User: The target is a DUF3006 domain-containing protein from Clostridium: MIILNEIVKHDIFGLGIITEVQDHRITVKFEDEIEIKIFLYPEAFEKYLIAANPEIESYVLDELRIKKEQMQLELEEKERESDELKEKIEKISNVKKKRVTKSRKK
The starting antibody Fv, numbered sequentially along each chain: VH: EVQLVQSGRGLVRPGGSLRLSCAASGFTSNIGYMSWVRQGPGMGLEWVSTIRLIGGRTYYVDSVKGRFTISRDNSKDTLFLHMTSLRAEDTAVYYCAKFPSGGPSGRDSESWGQGTLVTVSS VL: DIVMTQSPSTLSASVGDRVTITCRASQSIFLFLAWYQQKPGKAPKLLMYKASSLHTGVPSRFSGSGSGTEFTLTISSLQTDDFATYYCQKDFFTPITFGPGTKVEIK

Folding the sequences together gives this model.
């Protein structure tokens, strides 16, 4: 609700006002557009929207930073888990290869 | 407190190139805006360029579009202004600054560098 | 583009005087106007933002008012430290535009 009724600017649609905030979306009404536009929040503020009020701009960009950091940490964890699995598979393959070689000596 | 320390003065002929630098010392936020503002001899303040720190979008006054490039080195907290095709009217003291325009709330102090004199002369 | 103007361009005043500086925008910038103080050889200093919000550390004798296209900066009782040039700045998206400045001089 802190961002409701705030003025934003879009490179294509121009000046608008945030008229609704719901979950991960915001609705913006632009001066020269008949239809409302819906954007992902806070992601839209990376490339598409800028808030006029510097305190609001700071608030939304901080939320964007936090969300991006969370997503990066989650990606790094998934990559680490994948690398650990690959190492386990390689170790199993090497053990099987060693057992096959030992078996042929018999 | 954030301190902004700028590179030394530049003297260049018309058509030449110069890169200004502005290093931040102390803690700086990854959110907000950093800008270059210039002031010609006996003149008022003129905004030149801004970079939005998150996302990296850049903005320029019309008179420098295509000639000047603002950029940032995140690893050293350093702001740059790369100037090409310099003209006599680009002669000015160039300040780097963290502006409140679209930046953090008024609780954070605005910071300005000490200024760098750029002289473009035959 | 939104053009910023200031009046007066130069103002002579004595310590203790009430001083008022006016800034006009050619189109509405709502309340998104900042005021700066600059002394010779120094970088500008932020005084006010959002027309009437005082920046941290700025004395309470400074006040700002206005919205839309007309804005004022008032110094209620001028002090020796206040002799400087004052700039308004459009703080409503890019381009960022400064007014031409108002020089406040000692009488």
């Amino acid at each position: 609700m802190i961002i409701l009724n705030e003025i934003v600017k879009h490179d294509i649609f121009g000046l608008g006002i945030i008229t609704e905030v719901q979950d991960h979306r915001i609705t913006v009404k632009f001066e020269d557009e008949i239809e409302i536009k819906i954007f992902l929040y806070p992601e839209a503020f990376e490339k598409y929207l800028i808030a006029a009020n510097p305190e609001i701009e700071s608030y939304v960009l901080d939320e964007l930073r936090i969300k991006k950091e969370q997503m990066q940490l989650e990606l790094e964890e998934k990559e680490r888990e994948s690398d650990e699995l690959k190492e386990k598979i390689e170790k199993i393959s090497n053990v099987k290869k060693k057992r096959v070689t030992k078996s042929r000596k018999k | 407190e954030v301190q902004l320390v700028q590179s030394g003065r530049g003297l260049v002929r018309p058509g030449g190139s110069l890169r200004l630098s502005c290093a931040a010392s102390g803690f700086t936020s990854n959110i907000g805006y950093m800008s270059w503002v210039r002031q010609g001899p006996g003149m008022g303040l003129e905004w030149v360029s801004t970079i939005r720190l998150i996302g990296g979008r850049t903005y320029y006054v019309d008179s420098v579009k295509g000639r000047f490039t603002i950029s940032r080195d995140n690893s050293k907290d350093t702001l740059f202004l790369h100037m090409t095709s310099l003209r006599a009217e680009d002669t000015a003291v160039y300040y780097c600054a963290k502006f409140p325009s679209g930046g953090p709330s008024g609780r954070d102090s605005e910071s300005w560098g000490q200024g760098t004199l750029v002289t473009v002369s035959s | 583009d939104i053009v910023m103007t200031q009046s007066p361009s130069t103002l002579s005043a004595s310590v203790g005087d009430r001083v008022t500086i006016t800034c006009r925008a050619s189109q509405s910038i709502f309340l998104f106007l900042a005021w700066y103080q600059q002394k010779p050889g120094k970088a500008p200093k932020l005084l006010m933002y959002k027309a009437s919000s005082l920046h941290t550390g700025v004395p309470s004798r400074f006040s700002g008012s206005g919205s839309g296209t007309e804005f004022t900066l008032t110094i209620s009782s001028l002090q020796t430290d206040d002799f400087a040039t004052y700039y308004c700045q459009k703080d409503f998206f890019t381009p960022i535009t400064f007014g031409p400045g108002t020089k406040v001089e000692i009488k």

Advisor: All structures and binding outcomes here are computed predictions, not measurements.

User: How does heavy-chain Y33->R affect binding strength? The tyrosine lies against target E57 and hydrogen-bonds to it.

Advisor: Predicted binding strength decreases sharply, and no reliable pose emerges. Arginine might seem a natural partner for glutamate, but its charge probably cannot replace the ring's fit and precisely placed hydroxyl.

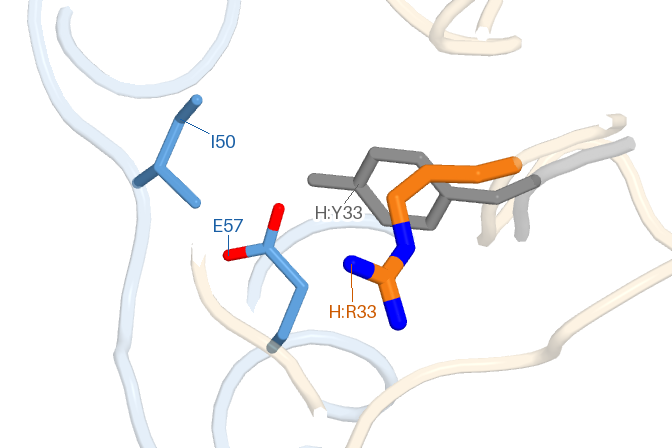
Heavy-chain Y33->R overlaid on the reference pose, with the old side chain gray, the new one orange, and target I50 and E57 blue. Here and below, any dashes link polar atoms that lie close in one sampled model; the text counts only contacts that most of the models share.

User: How would heavy-chain G32->L fare? The glycine only grazes target L61.

Advisor: Likely on par with the reference, the best design so far, so it is not kept. Leucine contacts target E57, S58 and L61, but heavy-chain I31 and I54 lose contacts along the same helix, perhaps cancelling the gain.

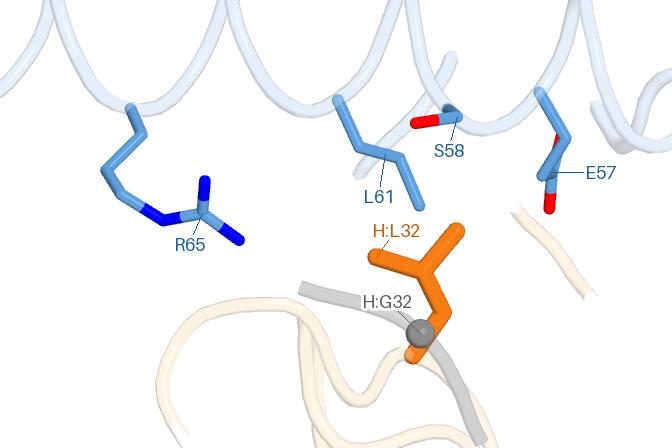
Heavy-chain G32->L beside target E57, S58, L61 and R65.

User: Tell me whether light-chain F93->W improves affinity. The phenylalanine nestles among target I7, V8, K9, L15, I50, A51 and A52.

Advisor: No, predicted affinity drops steeply, with no dependable placement of the binder. With its present neighbours, the larger ring may struggle to fit this mostly nonpolar patch.

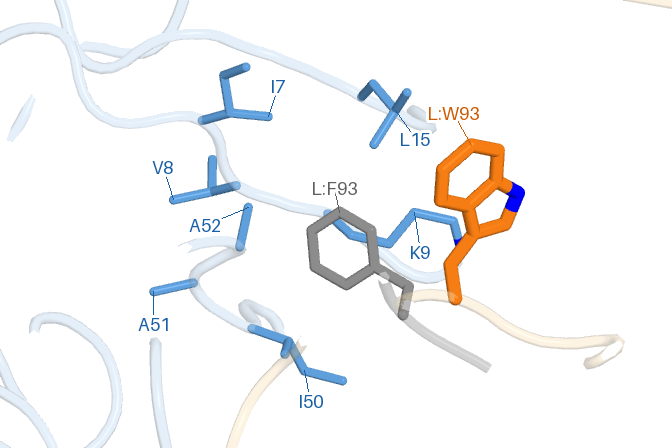
Light-chain F93->W among target I7 to K9, L15 and I50 to A52.

User: If we make heavy-chain G32->Y, at the glycine skimming target L61, do we lose affinity?

Advisor: No, we are predicted to gain it, and this becomes the reference. Tyrosine rests against target L61 and D62 and hydrogen-bonds to D62 and R65. The pose shifts: heavy-chain G103 and S105 gain hydrogen bonds to that helix, while heavy-chain I31 and R52 lose some packing. A ring with a polar tip probably suits this partly greasy, partly charged surface better than leucine does.

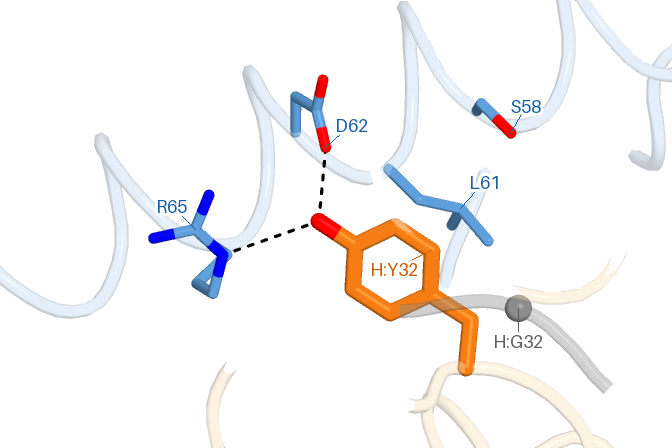
Heavy-chain G32->Y beside target S58, L61, D62 and R65.

User: What is the impact of heavy-chain Y32->R, replacing that tyrosine against target L61, D62 and R65?

Advisor: Computed binding strength decreases greatly, and the pose becomes uncertain. Arginine could pair with target D62, but it lacks the ring and may be repelled by target R65.

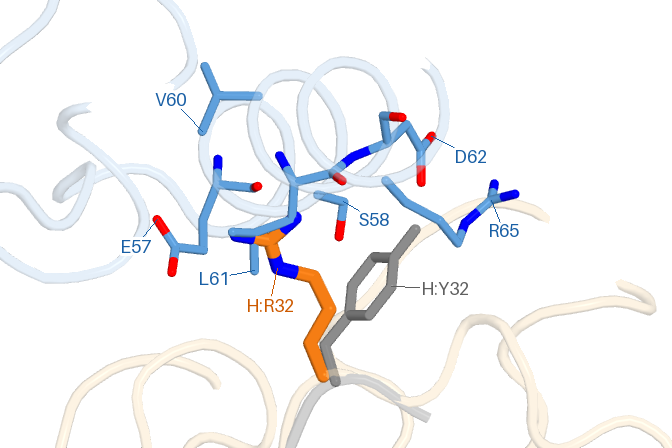
Heavy-chain Y32->R overlaid on the reference pose near target L61, D62 and R65.

User: How would heavy-chain R52->Y compare? The arginine forms a salt bridge with target E57, touches I50, and hydrogen-bonds to the target backbone at F45, E46 and L49.

Advisor: Likely far worse than the reference, with no convincing bound arrangement. Arginine offers a positive charge and several hydrogen-bond donors at once, which tyrosine presumably cannot reproduce.

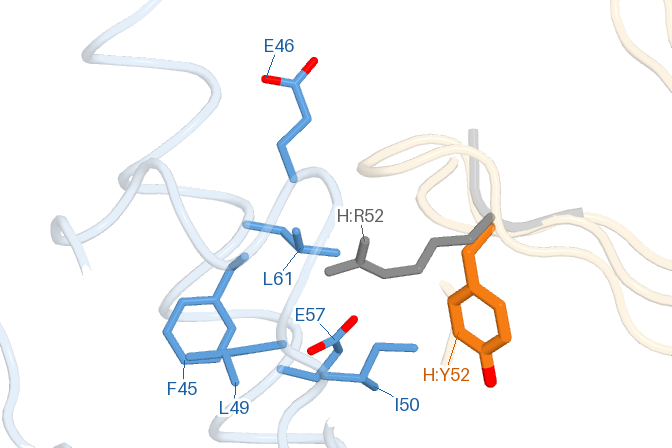
Heavy-chain R52->Y overlaid on the reference pose near target F45, E46, L49 and E57.

User: Does heavy-chain S105->N + light-chain F92->L + light-chain F93->W improve affinity? The serine hydrogen-bonds to target Y59 and D62, light-chain F92 touches target P54, and light-chain F93 covers target I50 to A52.

Advisor: No, modelled affinity is steady, and the reference stands. Asparagine has no lasting contact, and leucine meets target A52. Tryptophan reaches target I7, K9, L15 and I50 to A52, hydrogen-bonding to the A51 backbone. A smaller neighbour may make room for it, but the other edits and the shifted pose could also explain why it is now tolerated.

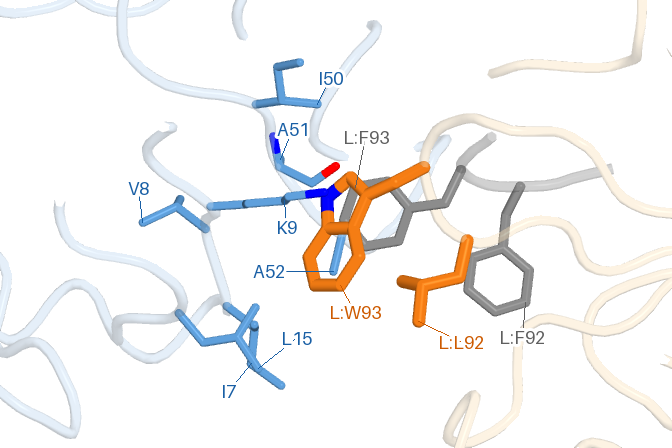
Light-chain F92->L + F93->W among target I7 to K9, L15 and I50 to A52.

User: Do we lose affinity with light-chain F32->I? The ring lies across target N53, P54 and E55.

Advisor: Yes, predicted affinity falls. Isoleucine retains only target P54, and heavy-chain G103 and S105 lose hydrogen bonds, though heavy-chain G102 gains one. A side chain that branches so near the backbone may follow this surface poorly.

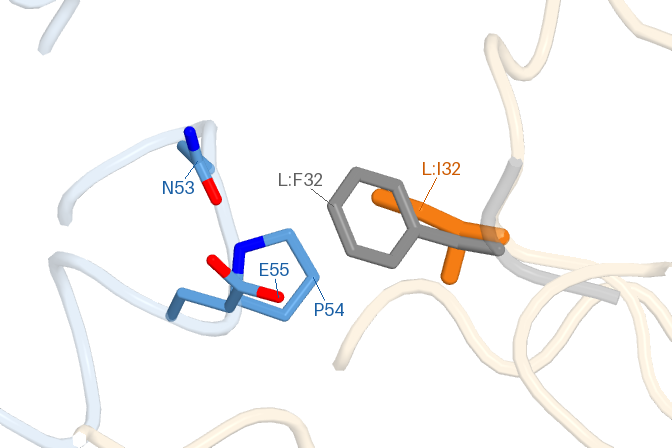
Light-chain F32->I beside target N53, P54 and E55.

User: Identify the impact of heavy-chain R57->K. The arginine pairs with target D11, touches I50 and hydrogen-bonds to the target backbone at K47.

Advisor: Predicted binding strength is essentially unaffected, and arginine stays. Lysine preserves the salt bridge and the target I50 contact, suggesting that the charge matters more than the lost backbone bond.

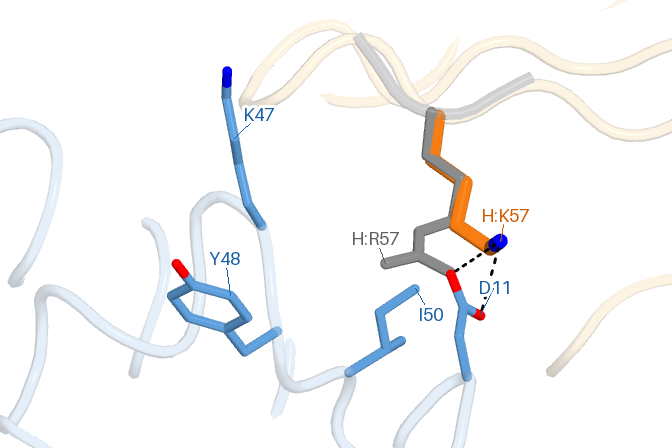
Heavy-chain R57->K beside target D11, K47, Y48 and I50.

User: Were the binder to carry heavy-chain S105->Y, how would it fare? The serine bonds to target D62 and the Y59 backbone.

Advisor: Likely on par with the reference, which stays. Tyrosine finds no stable partner, so the serine's hydrogen bonds appear to contribute little.

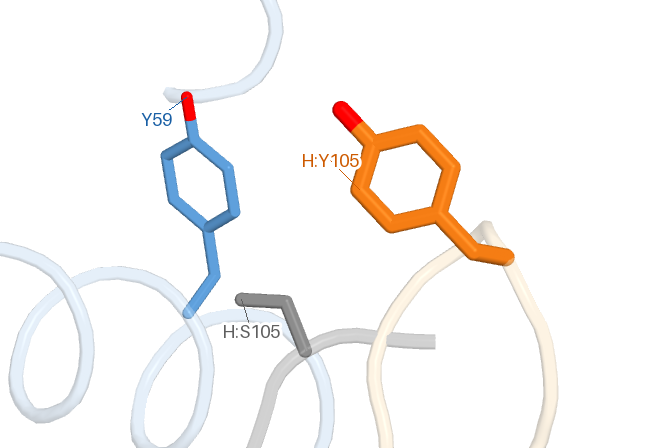
Heavy-chain S105->Y near target Y59, with the old binder overlaid on the new pose.

User: Does heavy-chain G55->N + heavy-chain S101->T + light-chain F92->Y improve affinity? The glycine brushes target E46 and K47, the serine skims target P54 and S58, and the phenylalanine rests on target P54.

Advisor: Yes, predicted affinity improves, and all three enter the reference. Asparagine lies against target E46 and hydrogen-bonds to its backbone, threonine settles onto target P54 and S58, and tyrosine contacts target A52. Heavy-chain Y32 adds a bond to the target L61 backbone, while heavy-chain G103 and S105 lose bonds. The larger side chains may fill gaps, but no single edit can be credited.

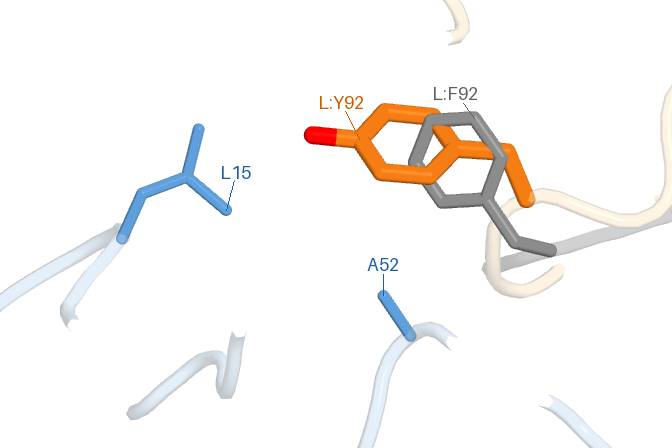
Light-chain F92->Y near target L15 and A52, with the old binder overlaid on the new pose.

User: Do we lose affinity with heavy-chain Y32->I + light-chain Y49->F + light-chain D91->G? The first residue engages target L61, D62 and R65, the second grazes target E55 from the framework, and the third touches target P54.

Advisor: Yes, computed affinity falls a long way. Isoleucine touches target S58 and L61 without hydrogen bonds, phenylalanine has no persistent contact, and glycine scarcely reaches target A52 and P54. Heavy-chain R107 also loses its salt bridge to target E55. The missing polar contacts are a plausible cause, though the edits cannot be separated.

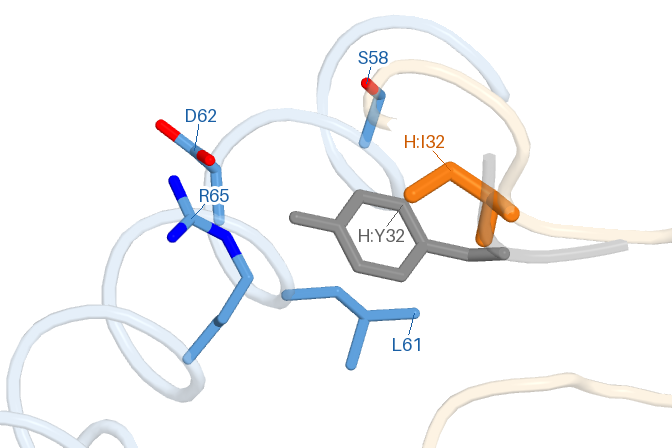
Heavy-chain Y32->I beside target S58, L61, D62 and R65.

User: What does light-chain F32->L do to binding strength? The ring now sits against target A52 and N53.

Advisor: Expected binding strength is about unchanged, so phenylalanine stays. Leucine keeps both contacts, and light-chain F93 gains a backbone hydrogen bond with target A52. Shape seems to matter more than aromaticity here: leucine branches farther out than isoleucine, although those two trials have different references.

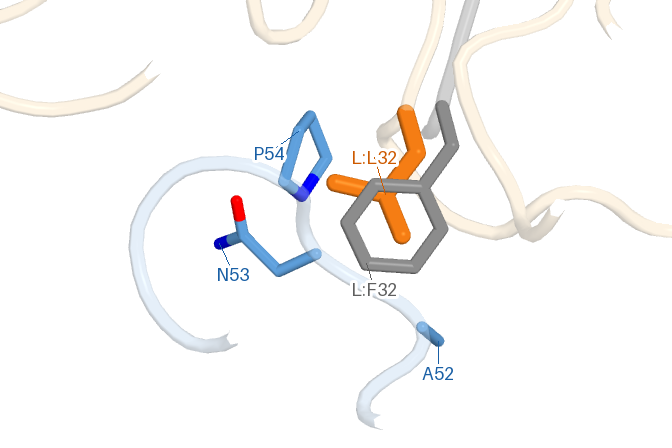
Light-chain F32->L beside target A52, N53 and P54.

User: How would light-chain F93->D fare? The phenylalanine contacts target V8, K9, L15 and I50 to A52.

Advisor: Likely far worse than the reference, without a trustworthy pose. Even with target K9 nearby, losing the ring and burying a charge among nonpolar groups is probably too costly.

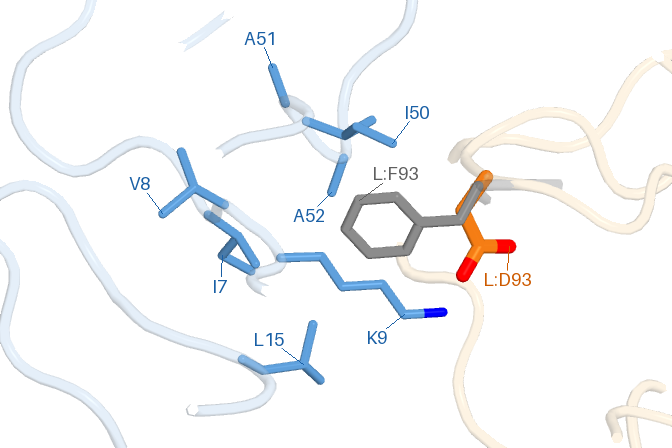
Light-chain F93->D among target I7 to K9, L15 and I50 to A52.

User: Tell me whether light-chain K50->V improves affinity. The lysine runs alongside target E55 and forms a salt bridge with it.

Advisor: No, predicted affinity drops. Valine hardly reaches target E55, and heavy-chain T101 slips off target P54. Length and positive charge probably both help in engaging this glutamate.

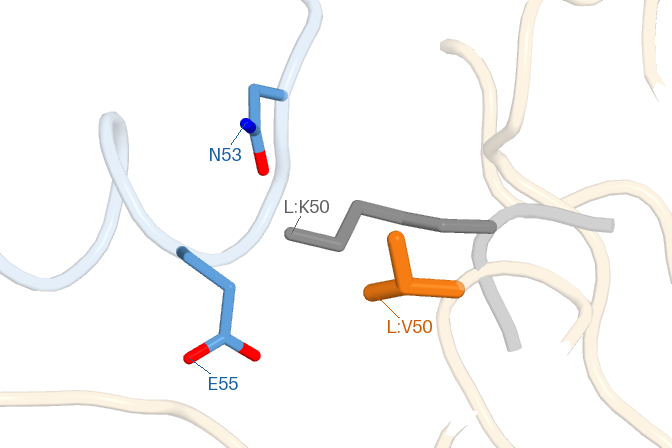
Light-chain K50->V beside target N53 and E55.

User: If we make heavy-chain Y32->W + T101->S + R107->L, do we lose affinity? The tyrosine bonds to target L61, D62 and R65, the threonine touches target P54 and S58, and the arginine pairs with target E55.

Advisor: Yes, modelled affinity falls. Tryptophan spreads over target S58, L61, D62 and R65 but hydrogen-bonds only to D62. Serine keeps just target P54, and leucine makes no consistent contact. Broader packing may not repay the lost hydrogen bonds and salt bridge, though each edit's share is unknown.

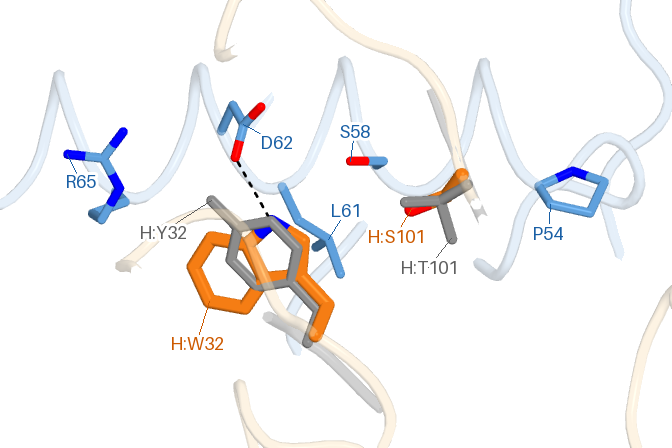
Heavy-chain Y32->W + T101->S beside target P54, S58, L61, D62 and R65.

User: Which design is best overall?

Advisor: The one carrying heavy-chain G32->Y + G55->N + S101->T and light-chain F92->Y. It is predicted to bind far better than the start, with a confidently modelled interface.

Its sequence: VH: EVQLVQSGRGLVRPGGSLRLSCAASGFTSNIYYMSWVRQGPGMGLEWVSTIRLINGRTYYVDSVKGRFTISRDNSKDTLFLHMTSLRAEDTAVYYCAKFPTGGPSGRDSESWGQGTLVTVSS VL: DIVMTQSPSTLSASVGDRVTITCRASQSIFLFLAWYQQKPGKAPKLLMYKASSLHTGVPSRFSGSGSGTEFTLTISSLQTDDFATYYCQKDYFTPITFGPGTKVEIK

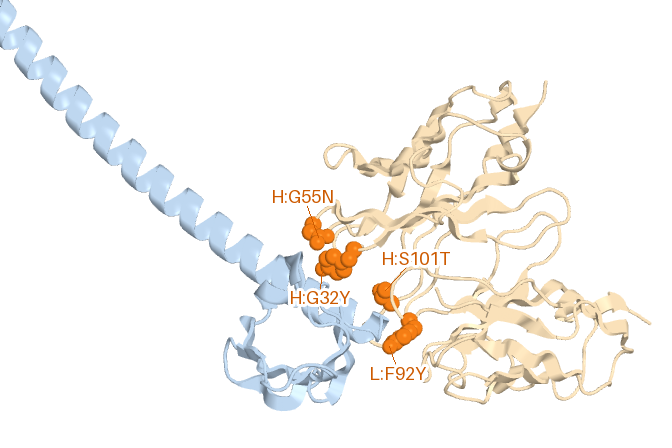
The final complex, with the target pale blue, the binder pale orange and side chains that differ from the start as orange spheres.

User: What does this target want from a binder?

Advisor: Along the target helix spanning E57 to R65, the predictions favor rings that also hydrogen-bond: heavy-chain Y32 at target L61, D62 and R65, and heavy-chain Y33 at target E57.

They also favor long, positive side chains facing the target's acids. Heavy-chain R52 engages target E57 and nearby backbone, light-chain K50 and heavy-chain R107 meet target E55, and either arginine or lysine at heavy-chain 57 serves target D11.

The target patch around L15 and I50 to A52 prefers an aromatic at light-chain 93, with phenylalanine the safer choice and tryptophan tolerated only alongside other edits. Light-chain 32 accepts phenylalanine or leucine, and heavy-chain 105 appears permissive. Heavy-chain N55 and T101 and light-chain Y92 are favored as a group.

The predictions argue against arginine at heavy-chain 32 or 33, tyrosine at heavy-chain 52, aspartate at light-chain 93, isoleucine at light-chain 32 and valine at light-chain 50. On this surface, a nearby opposite charge seems a poor reason to give up a well-fitted ring.